# Mutating a minibinder against Rpo4

A phenylalanine, one helical turn from a tyrosine, marks an aromatic patch on this target, the DNA-directed RNA polymerase subunit Rpo4 from Candidatus Pacearchaeota. The binder is a helical protein of 77 residues. All structures and outcomes here are model predictions, and experiments might show something different.

Target sequence: MIKSKEPITLAEVRDICKDKEENEKAKQILSYAKQFSKLKTEDALKLKKELQELGIAKLRALHIVKIIDVMPEDADDVRKIFVDDISLNQDEISKILETVKKYNE

Starting binder: SIDEIIKAAEEIVEESGDEDAEEVLSNAKEFLENAEETGDEKYKKTFIIQAIAYLAYFVRDDEELFNKLLDKVLKFL

Predicted complex (target, then binder):
């Protein structure tokens, strides 16, 4: 069946590709996915859904994945994630940060 | 270099023959271009890992392509 083409978070890669850990090369990428993922997969998926539900039309799936894997703490972090890819206003940035904050421990 | 990772991505995704190859390649390139554009080494590495992990996920059921991808790109991490 057709594979999903949608970008996925590092937490999702870690869990979906877990059965490849016997492959020495796969061990390396899974180790990086574990090291660089910030959330348990359950929480990453909840955050993905909440970010989608903000209704910010400029946010594409790829942007949402970048937010989850970075977990920005302030507006500067948000701007660094997007570089010049999209322009978010202050209200949009605040909504993103408020949503991400729910998952910071 | 990031250009070398992009070339590897183009080769692997094209070789997959998947109807979604163009969109997958576009997404992977966007991660890599953002990695090139960032001035922060931590974000750069995160974006490179995102691109590689995404590509590996996409070809995960083709063991030959999966291994070929990783042979080409793991050295850049």
């Amino acid at each position: 069946m057709i594979k999903s083409k949608e970008p996925i978070t590092l937490a999702e890669v870690r869990d979906i590709c877990k059965d490849k850990e016997e492959n020495e090369k796969a061990k390396q990428i899974l180790s990086y996915a574990k090291q660089f993922s910030k959330l348990k997969t359950e929480d990453a998926l909840k955050l993905k859904k909440e970010l989608q539900e903000l209704g910010i039309a400029k946010l594409r799936a790829l942007h949402i994945v970048k937010i989850i894997d970075v977990m920005p703490e302030d507006a500067d972090d948000v701007r660094k994630i997007f570089v010049d890819d999209i322009s978010l206003n202050q209200d949009e940035i605040s909504k993103i940060l408020e949503t991400v904050k729910k998952y910071n421990e | 270099s990031i250009d070398e990772i992009i070339k590897a991505a183009e080769e692997i995704v094209e070789e997959s023959g998947d109807e979604d190859a163009e969109e997958v390649l576009s997404n992977a390139k966007e991660f890599l271009e953002n990695a090139e554009e960032t001035g922060d080494e931590k974000y750069k590495k995160t974006f490179i890992i995102q691109a590689i992990a995404y590509l590996a996920y996409f070809v995960r059921d083709d063991e030959e392509l999966f291994n070929k991808l990783l042979d080409k790109v793991l050295k850049f991490l």

Each round mutates the incumbent, the best design so far, and is judged against it. Residues belong to the binder unless marked as the target's.

## Glu30 to Lys, Tyr54 to His

Glu30 in helix 2 forms a salt bridge with target Arg60, while Tyr54 in helix 3 lies along target Lys5, Glu6 and Pro7. Would you expect these mutations to loosen the binder's hold?

Yes, the predicted hold loosens. Lys30 loses the bridge, and His54 keeps target Pro7 but moves its backbone hydrogen bond from target Lys5 to Ile8. The reversed charge and the smaller ring may both contribute.

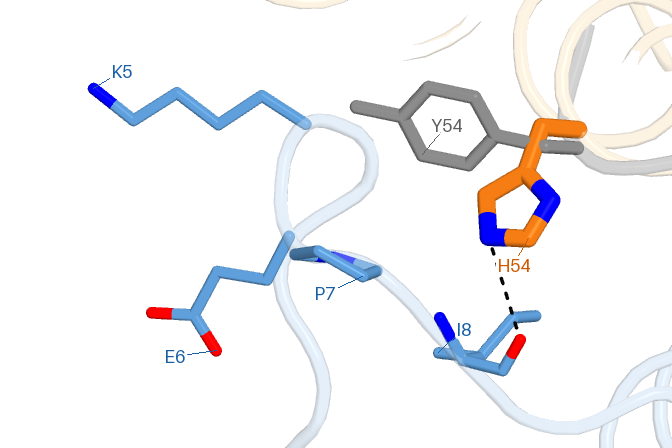
Tyr54 (gray) to His (orange), with target Lys5, Glu6, Pro7 and Ile8 in blue. Each close-up shows one of several predicted models, with close polar atoms joined by dashes; the text goes by what most predictions agree on, which may be fewer bonds.

## Glu37 to Arg, Arg60 to Ile

Glu37 in helix 2 touches target Val83. The binder's loop residue Arg60 meets target Ile16 and Lys20. Is this variant predicted to be the better binder?

No, it is predicted comparable, so the incumbent stays. Arg37 only grazes the target, while Ile60 meets target Lys3 and Lys20. New contacts near the target's N-terminus may offset losses elsewhere.

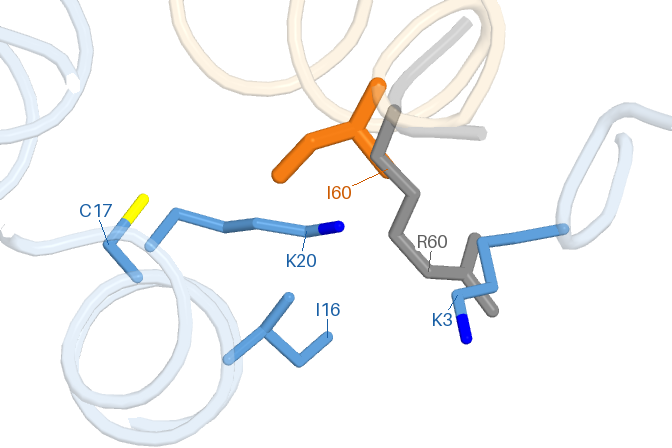
Arg60 to Ile, beside target Lys3, Ile16 and Lys20.

## Glu23 to Gln, Ile52 to Leu, Asp61 to Tyr

Glu23 in helix 2 pairs with target Lys5, Ile52 in helix 3 touches target Ile29, and the loop's Asp61 has no lasting partner. Which word fits this variant's binding, stronger or weaker?

Weaker, by a large predicted margin. The binder shifts, Gln23 meets target Pro7, Leu52 hardly reaches target Ile29 and Tyr61 stays free. Losing the salt bridges to target Lys5 and Arg60 plausibly contributes.

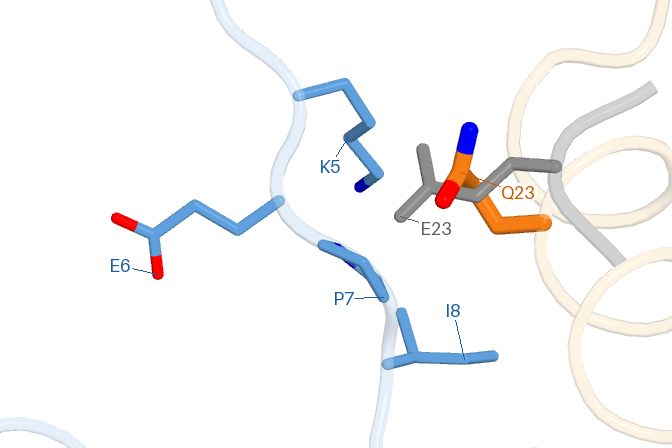
Glu23 to Gln near target Lys5 and Pro7, with the old binder laid onto the new pose.

## Glu30 to Gln, Tyr54 to Glu

Glu30 pairs with target Arg60, and Tyr54 covers the target loop from Lys5 to Pro7. Are these replacements likely to hurt the interaction?

Yes, they are predicted to hurt it. Gln30 keeps target Leu62 without the bridge, and Glu54 meets target Pro7 and the Ile8 backbone. Both substitutions at each position sacrifice the same contacts, suggesting that the acid at 30, the tyrosine or both matter.

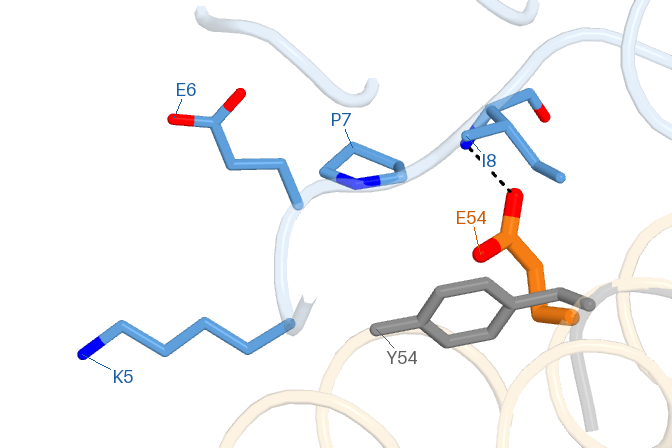
Tyr54 to Glu, beside target Lys5, Glu6, Pro7 and Ile8.

## Val13 to Ile, Glu37 to Lys, Leu70 to Ile

Val13 in helix 1 has no steady partner, Glu37 touches target Val83, and Leu70 in helix 4 rests against target Lys25. Is this a gain, a loss or neutral?

Neutral, as modelled. Ile13 stays off the interface, Lys37 skims it, and Ile70 touches target Lys25 and Ile29. The two conservative swaps probably disturb little, and position 37 seems peripheral.

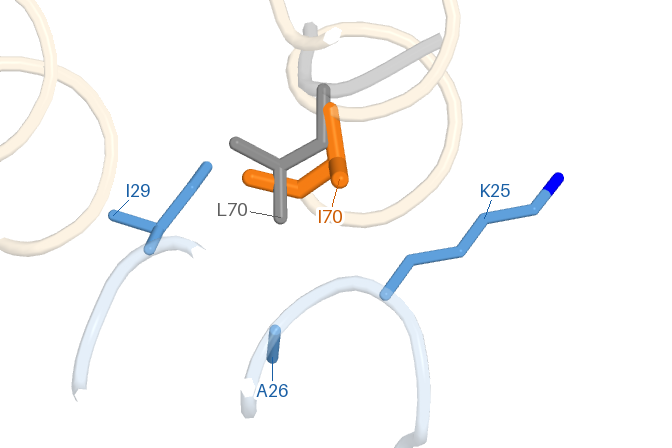
Leu70 to Ile, beside target Lys25, Ala26 and Ile29.

## Glu30 to Thr, Phe31 to Val, Phe66 to Asp

Glu30 bridges to target Arg60, and neighbouring Phe31 covers target Leu62 and Lys66. Phe66 in helix 4 lies against target Lys20 and Ala26. Would these mutations make binding worse or better?

Far worse, in the prediction. The binder cannot be placed reliably, so its new contacts are unknown. Removing two aromatic rings and a salt bridge probably strips away too much support.

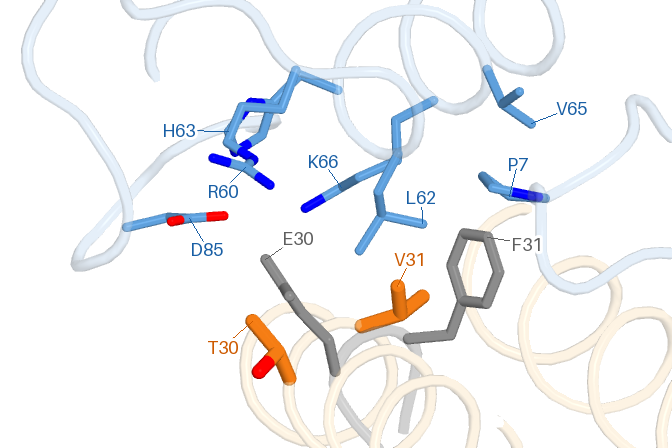
Phe31 to Val and Glu30 to Thr, with target Arg60, Leu62 and Lys66.

## Glu37 to Asp, Tyr43 to Lys, Phe58 to Arg

Glu37 touches target Val83. In helix 3, Tyr43 contacts target Val70, Asp77 and Lys80, while Phe58 brushes target Ser4. Would you expect the hold to loosen?

No, the computed hold is about unchanged. Asp37 makes little contact, Lys43 keeps target Val70 and forms a salt bridge with target Asp77, and Arg58 hydrogen-bonds to the target's Ser4 backbone. These polar links may compensate for lost packing.

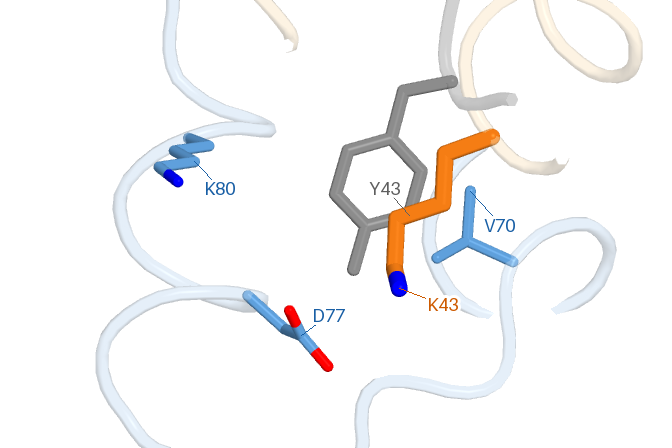
Tyr43 to Lys, beside target Val70, Asp77 and Lys80.

## Asn27 to Ala, Val59 to Pro, Phe66 to Trp

Asn27 in helix 2 touches target Leu62, Val59 ends helix 3 without a steady partner, and Phe66 meets target Lys20 and Ala26. Is this variant predicted to bind better?

No, it is predicted far worse. Ala27 scarcely reaches target Leu62, and neither Pro59 nor Trp66 holds a contact. Tryptophan may fit poorly where phenylalanine sat, and proline may distort the helix end.

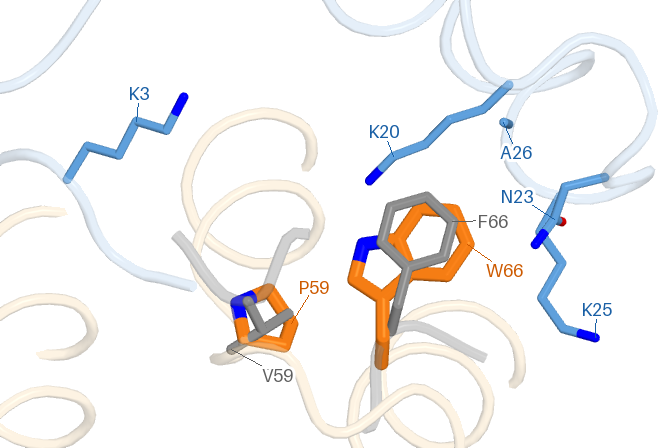
Phe66 to Trp and Val59 to Pro, with target Lys3, Lys20 and Ala26.

## Ile49 to Tyr, Gln50 to Met, Asp61 to Phe

In helix 3, Ile49 sits among target Leu10, Tyr32 and Phe36, and Gln50 hydrogen-bonds to target Asp69. Asp61 has no steady contact. Does binding come out stronger or weaker?

Much weaker, as computed. Tyr49 loses target Leu10, Met50 trades the hydrogen bond for nonpolar contacts, and Phe61 stays free. The binder shifts and the salt bridges of Glu23 and Glu30 break, perhaps because the centre becomes crowded.

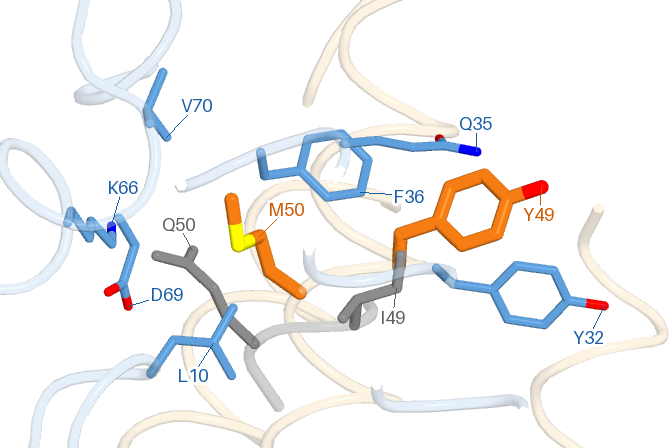
Gln50 to Met and Ile49 to Tyr, with target Leu10, Tyr32, Phe36 and Asp69.

## Lys45 to Met, Thr46 to Ile, Ala53 to Gly

Along helix 3, Lys45 lies against target Tyr32 and Phe36, Thr46 grazes target Phe36, and Ala53 touches target Val13. Are these mutations likely to hurt the interaction?

No, they are predicted to help, and this becomes the incumbent. Met45 keeps both rings, Ile46 settles against target Phe36, and Gly53 makes little contact. Nonpolar side chains probably suit the aromatic patch better than charged or polar ones, though no mutation is tested alone.

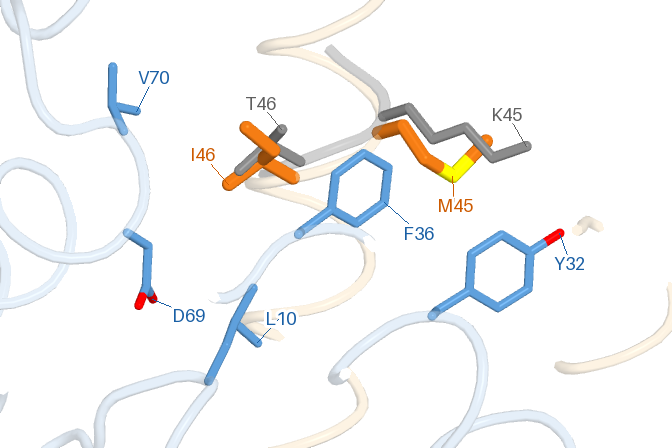
Lys45 to Met and Thr46 to Ile, with target Tyr32, Phe36 and Val70.

## Asp20 to Glu, Phe66 to Glu, Leu70 to Gln

The loop's Asp20 pairs with target Lys5. Phe66 covers target Lys20 and Ala26, and Leu70 meets target Lys25 and Ile29. Gain, loss or neutral?

A predicted loss. Glu20 keeps its bridge, Glu66 forms one with target Lys20, and Gln70 adds a hydrogen bond to the target's Lys25 backbone. These links apparently cannot replace the nonpolar face of helix 4.

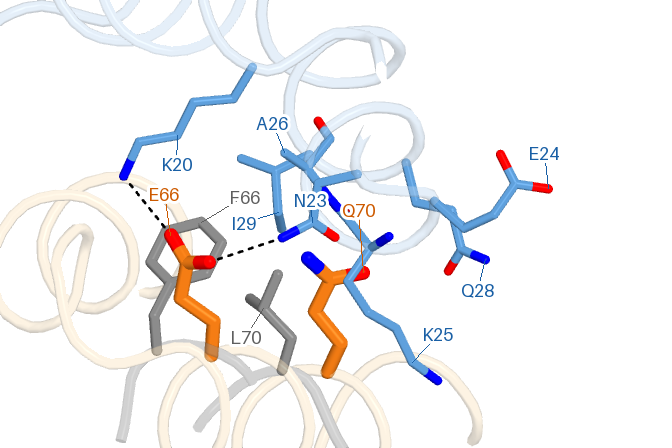
Leu70 to Gln and Phe66 to Glu, with target Lys20, Lys25, Ala26 and Ile29.

## Gln50 to Asn, Arg60 to Lys, Asn67 to Asp

Gln50 hydrogen-bonds to target Val65 and Asp69, Arg60 meets target Ile16 and Lys20, and Asn67 in helix 4 bonds to target Asn23. Would binding become worse or better?

Neither, in the prediction. Asn50 bonds to target Asp69 and the Ile8 backbone, Lys60 loses target Ile16, and Asp67 adds a salt bridge to target Lys25. Gains and losses may cancel.

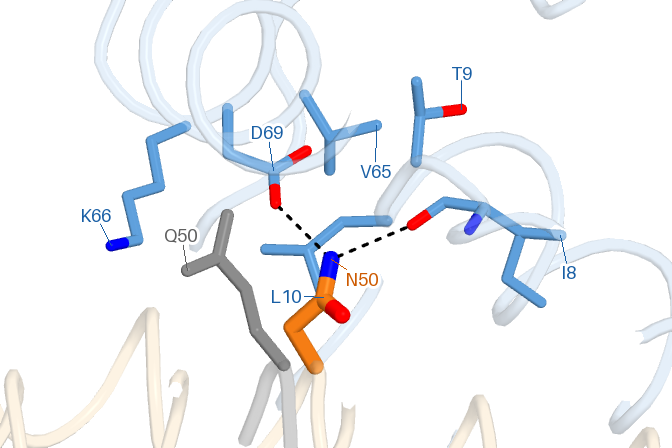
Gln50 to Asn, beside target Ile8, Leu10, Val65 and Asp69.

## Ile49 to Leu, Asn67 to Asp

Ile49 rests against target Tyr32 and Phe36, and Asn67 hydrogen-bonds to target Asn23. Would you expect this pair to loosen the hold?

No, the predicted hold tightens, and both mutations carry forward. Leu49 keeps both rings, while Asp67 keeps its hydrogen bond and bridges to target Lys25. That bridge may help, but it also appears in the preceding neutral round, so leucine's shape could matter too.

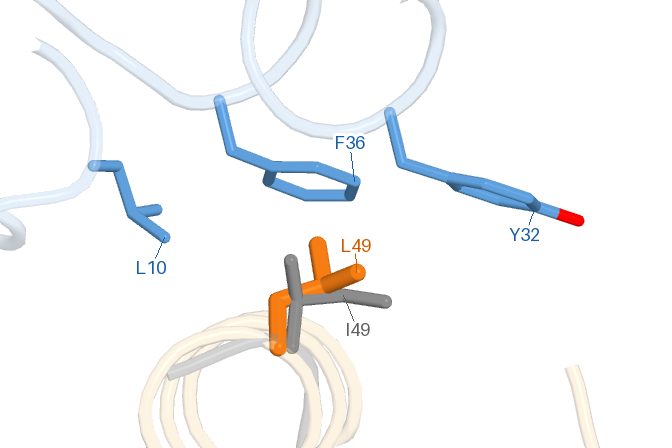
Ile49 to Leu, beside target Leu10, Tyr32 and Phe36.

## Asp20 to Glu, Asn34 to Ser, Ile46 to Val

Asp20 touches target Lys5, Asn34 in helix 2 hydrogen-bonds to target Lys66, and Ile46 meets target Phe36 and Val70. Is this variant predicted to be better?

No, it is predicted comparable. Glu20 and Ser34 keep their partners, and Val46 still touches target Phe36 while exchanging target Val70 for Asp69. Similar chemistry probably does a similar job.

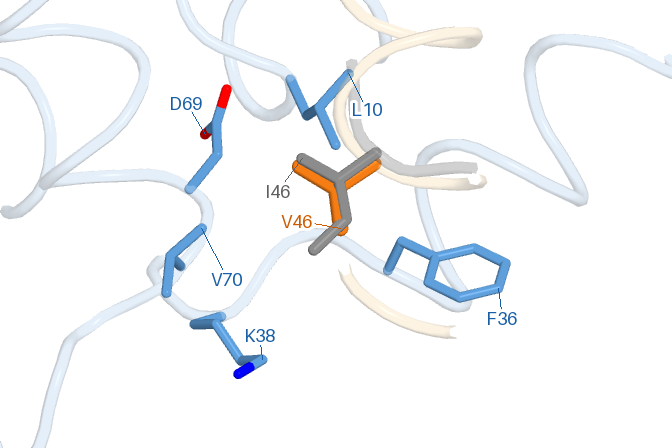
Ile46 to Val, beside target Phe36, Asp69 and Val70.

## Asn34 to Ser, Lys42 to Arg, Tyr57 to Asn

Asn34 bonds to target Lys66. In helix 3, Lys42 touches target Phe36, and Tyr57 meets target Ser4, Ile8 and Ile16. Is binding stronger or weaker?

Stronger, as modelled, and all three join the incumbent. Ser34 keeps the bond, Arg42 keeps target Phe36 and remains near the like charge of target Lys38, and Asn57 retains the two isoleucines. The contacts do not explain the improvement.

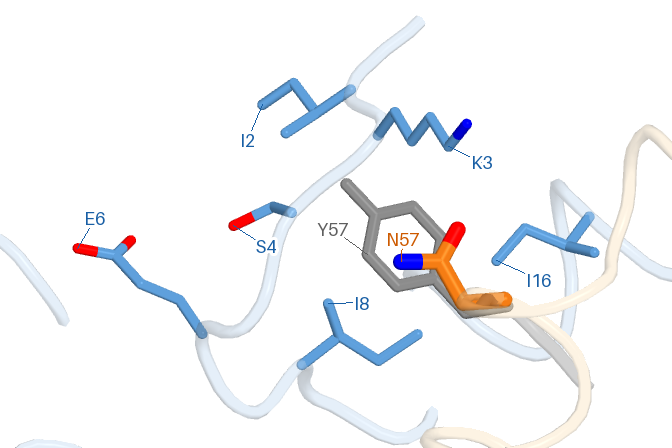
Tyr57 to Asn, beside target Ser4, Ile8 and Ile16.

## Tyr43 to Glu, Phe47 to Tyr, Phe66 to Pro

Tyr43 covers target Val70, Lys80 and Ile81, and Phe47, a turn further on, touches target Lys66. The binder's Phe66 meets target Lys20 and Ala26. Is the interaction likely to suffer?

Yes, it is predicted to suffer greatly. Tyr47 adds target Val70, but Glu43 makes only glancing contact and Pro66 none that lasts. Losing two aromatic contacts is a likely cause, and proline may also disrupt helix 4.

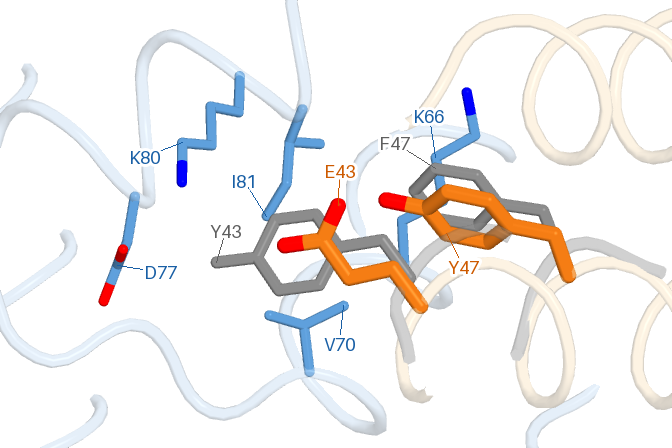
Tyr43 to Glu and Phe47 to Tyr, with target Lys66, Val70, Lys80 and Ile81.

## Phe47 to Tyr, Gln50 to Asn, Asp71 to Glu

Phe47 touches target Lys66, Gln50 reaches target Leu10, Val65, Lys66 and Asp69, and Asp71 in helix 4 meets target Lys25. Would you label this gain, loss or neutral?

Neutral, by prediction. Tyr47 and Glu71 keep their partners, and Asn50 retains only the hydrogen bond to target Asp69, which may suffice. Tyr47 thus seems an unlikely cause of the preceding drop.

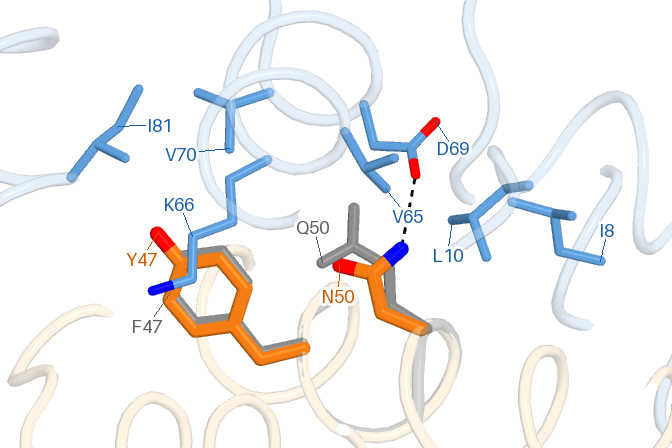
Gln50 to Asn and Phe47 to Tyr, with target Leu10, Val65, Lys66 and Asp69.

## Phe58 to Leu, Asp71 to Glu

Phe58 has no lasting target contact, and Asp71 leans on target Lys25. Would these mutations make binding worse or better?

Neither, as computed, so the incumbent stays. Leu58 reaches target Lys5, and Glu71 keeps target Lys25. Asp18 replaces Glu23 in a salt bridge to target Lys5, perhaps an even exchange.

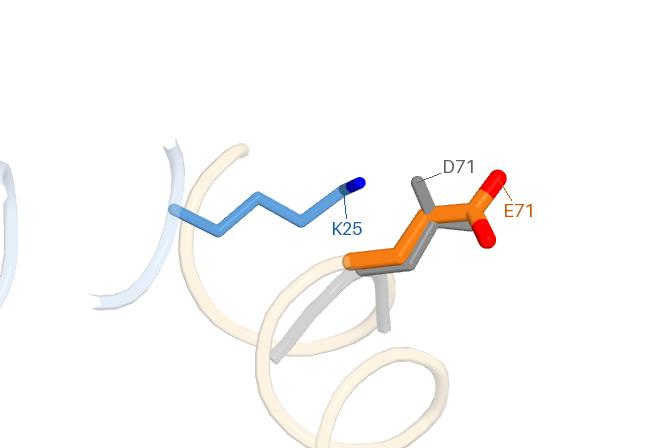
Asp71 to Glu, beside target Lys25.

## What does this target want from a binder?

The best design, predicted to bind far better than the start, carries Asn34 to Ser, Lys42 to Arg, Lys45 to Met, Thr46 to Ile, Ile49 to Leu, Ala53 to Gly, Tyr57 to Asn and Asn67 to Asp.

Its sequence: SIDEIIKAAEEIVEESGDEDAEEVLSNAKEFLESAEETGDERYKMIFILQAIGYLANFVRDDEELFDKLLDKVLKFL

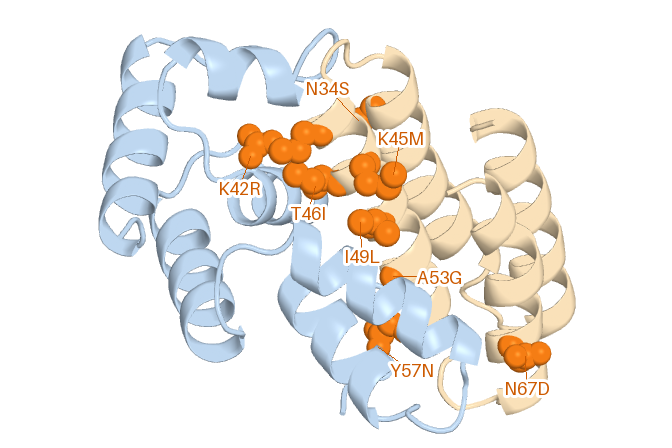
The final complex, with the target pale blue, the binder pale orange and the mutated side chains as orange spheres.

The predictions favor aliphatic side chains at binder positions 45, 46 and 49 around target Phe36, and an amide at 50 that bonds to target Asp69. Around this centre they favor rings at 31, 43, 47 and 54, phenylalanine at 66, and leucine or isoleucine at 70, although lysine is tolerated at 43. They also favor acids at 20 and 23 for target Lys5, at 30 for target Arg60, and at 67 for target Lys25. Position 37 accepts either charge.

Because mutations come in groups, the cautions are inferences. Every round that replaces Phe66, Glu30 or Tyr54 lowers predicted binding, as do those that put proline in a helix or combine tyrosine at 49 with methionine at 50.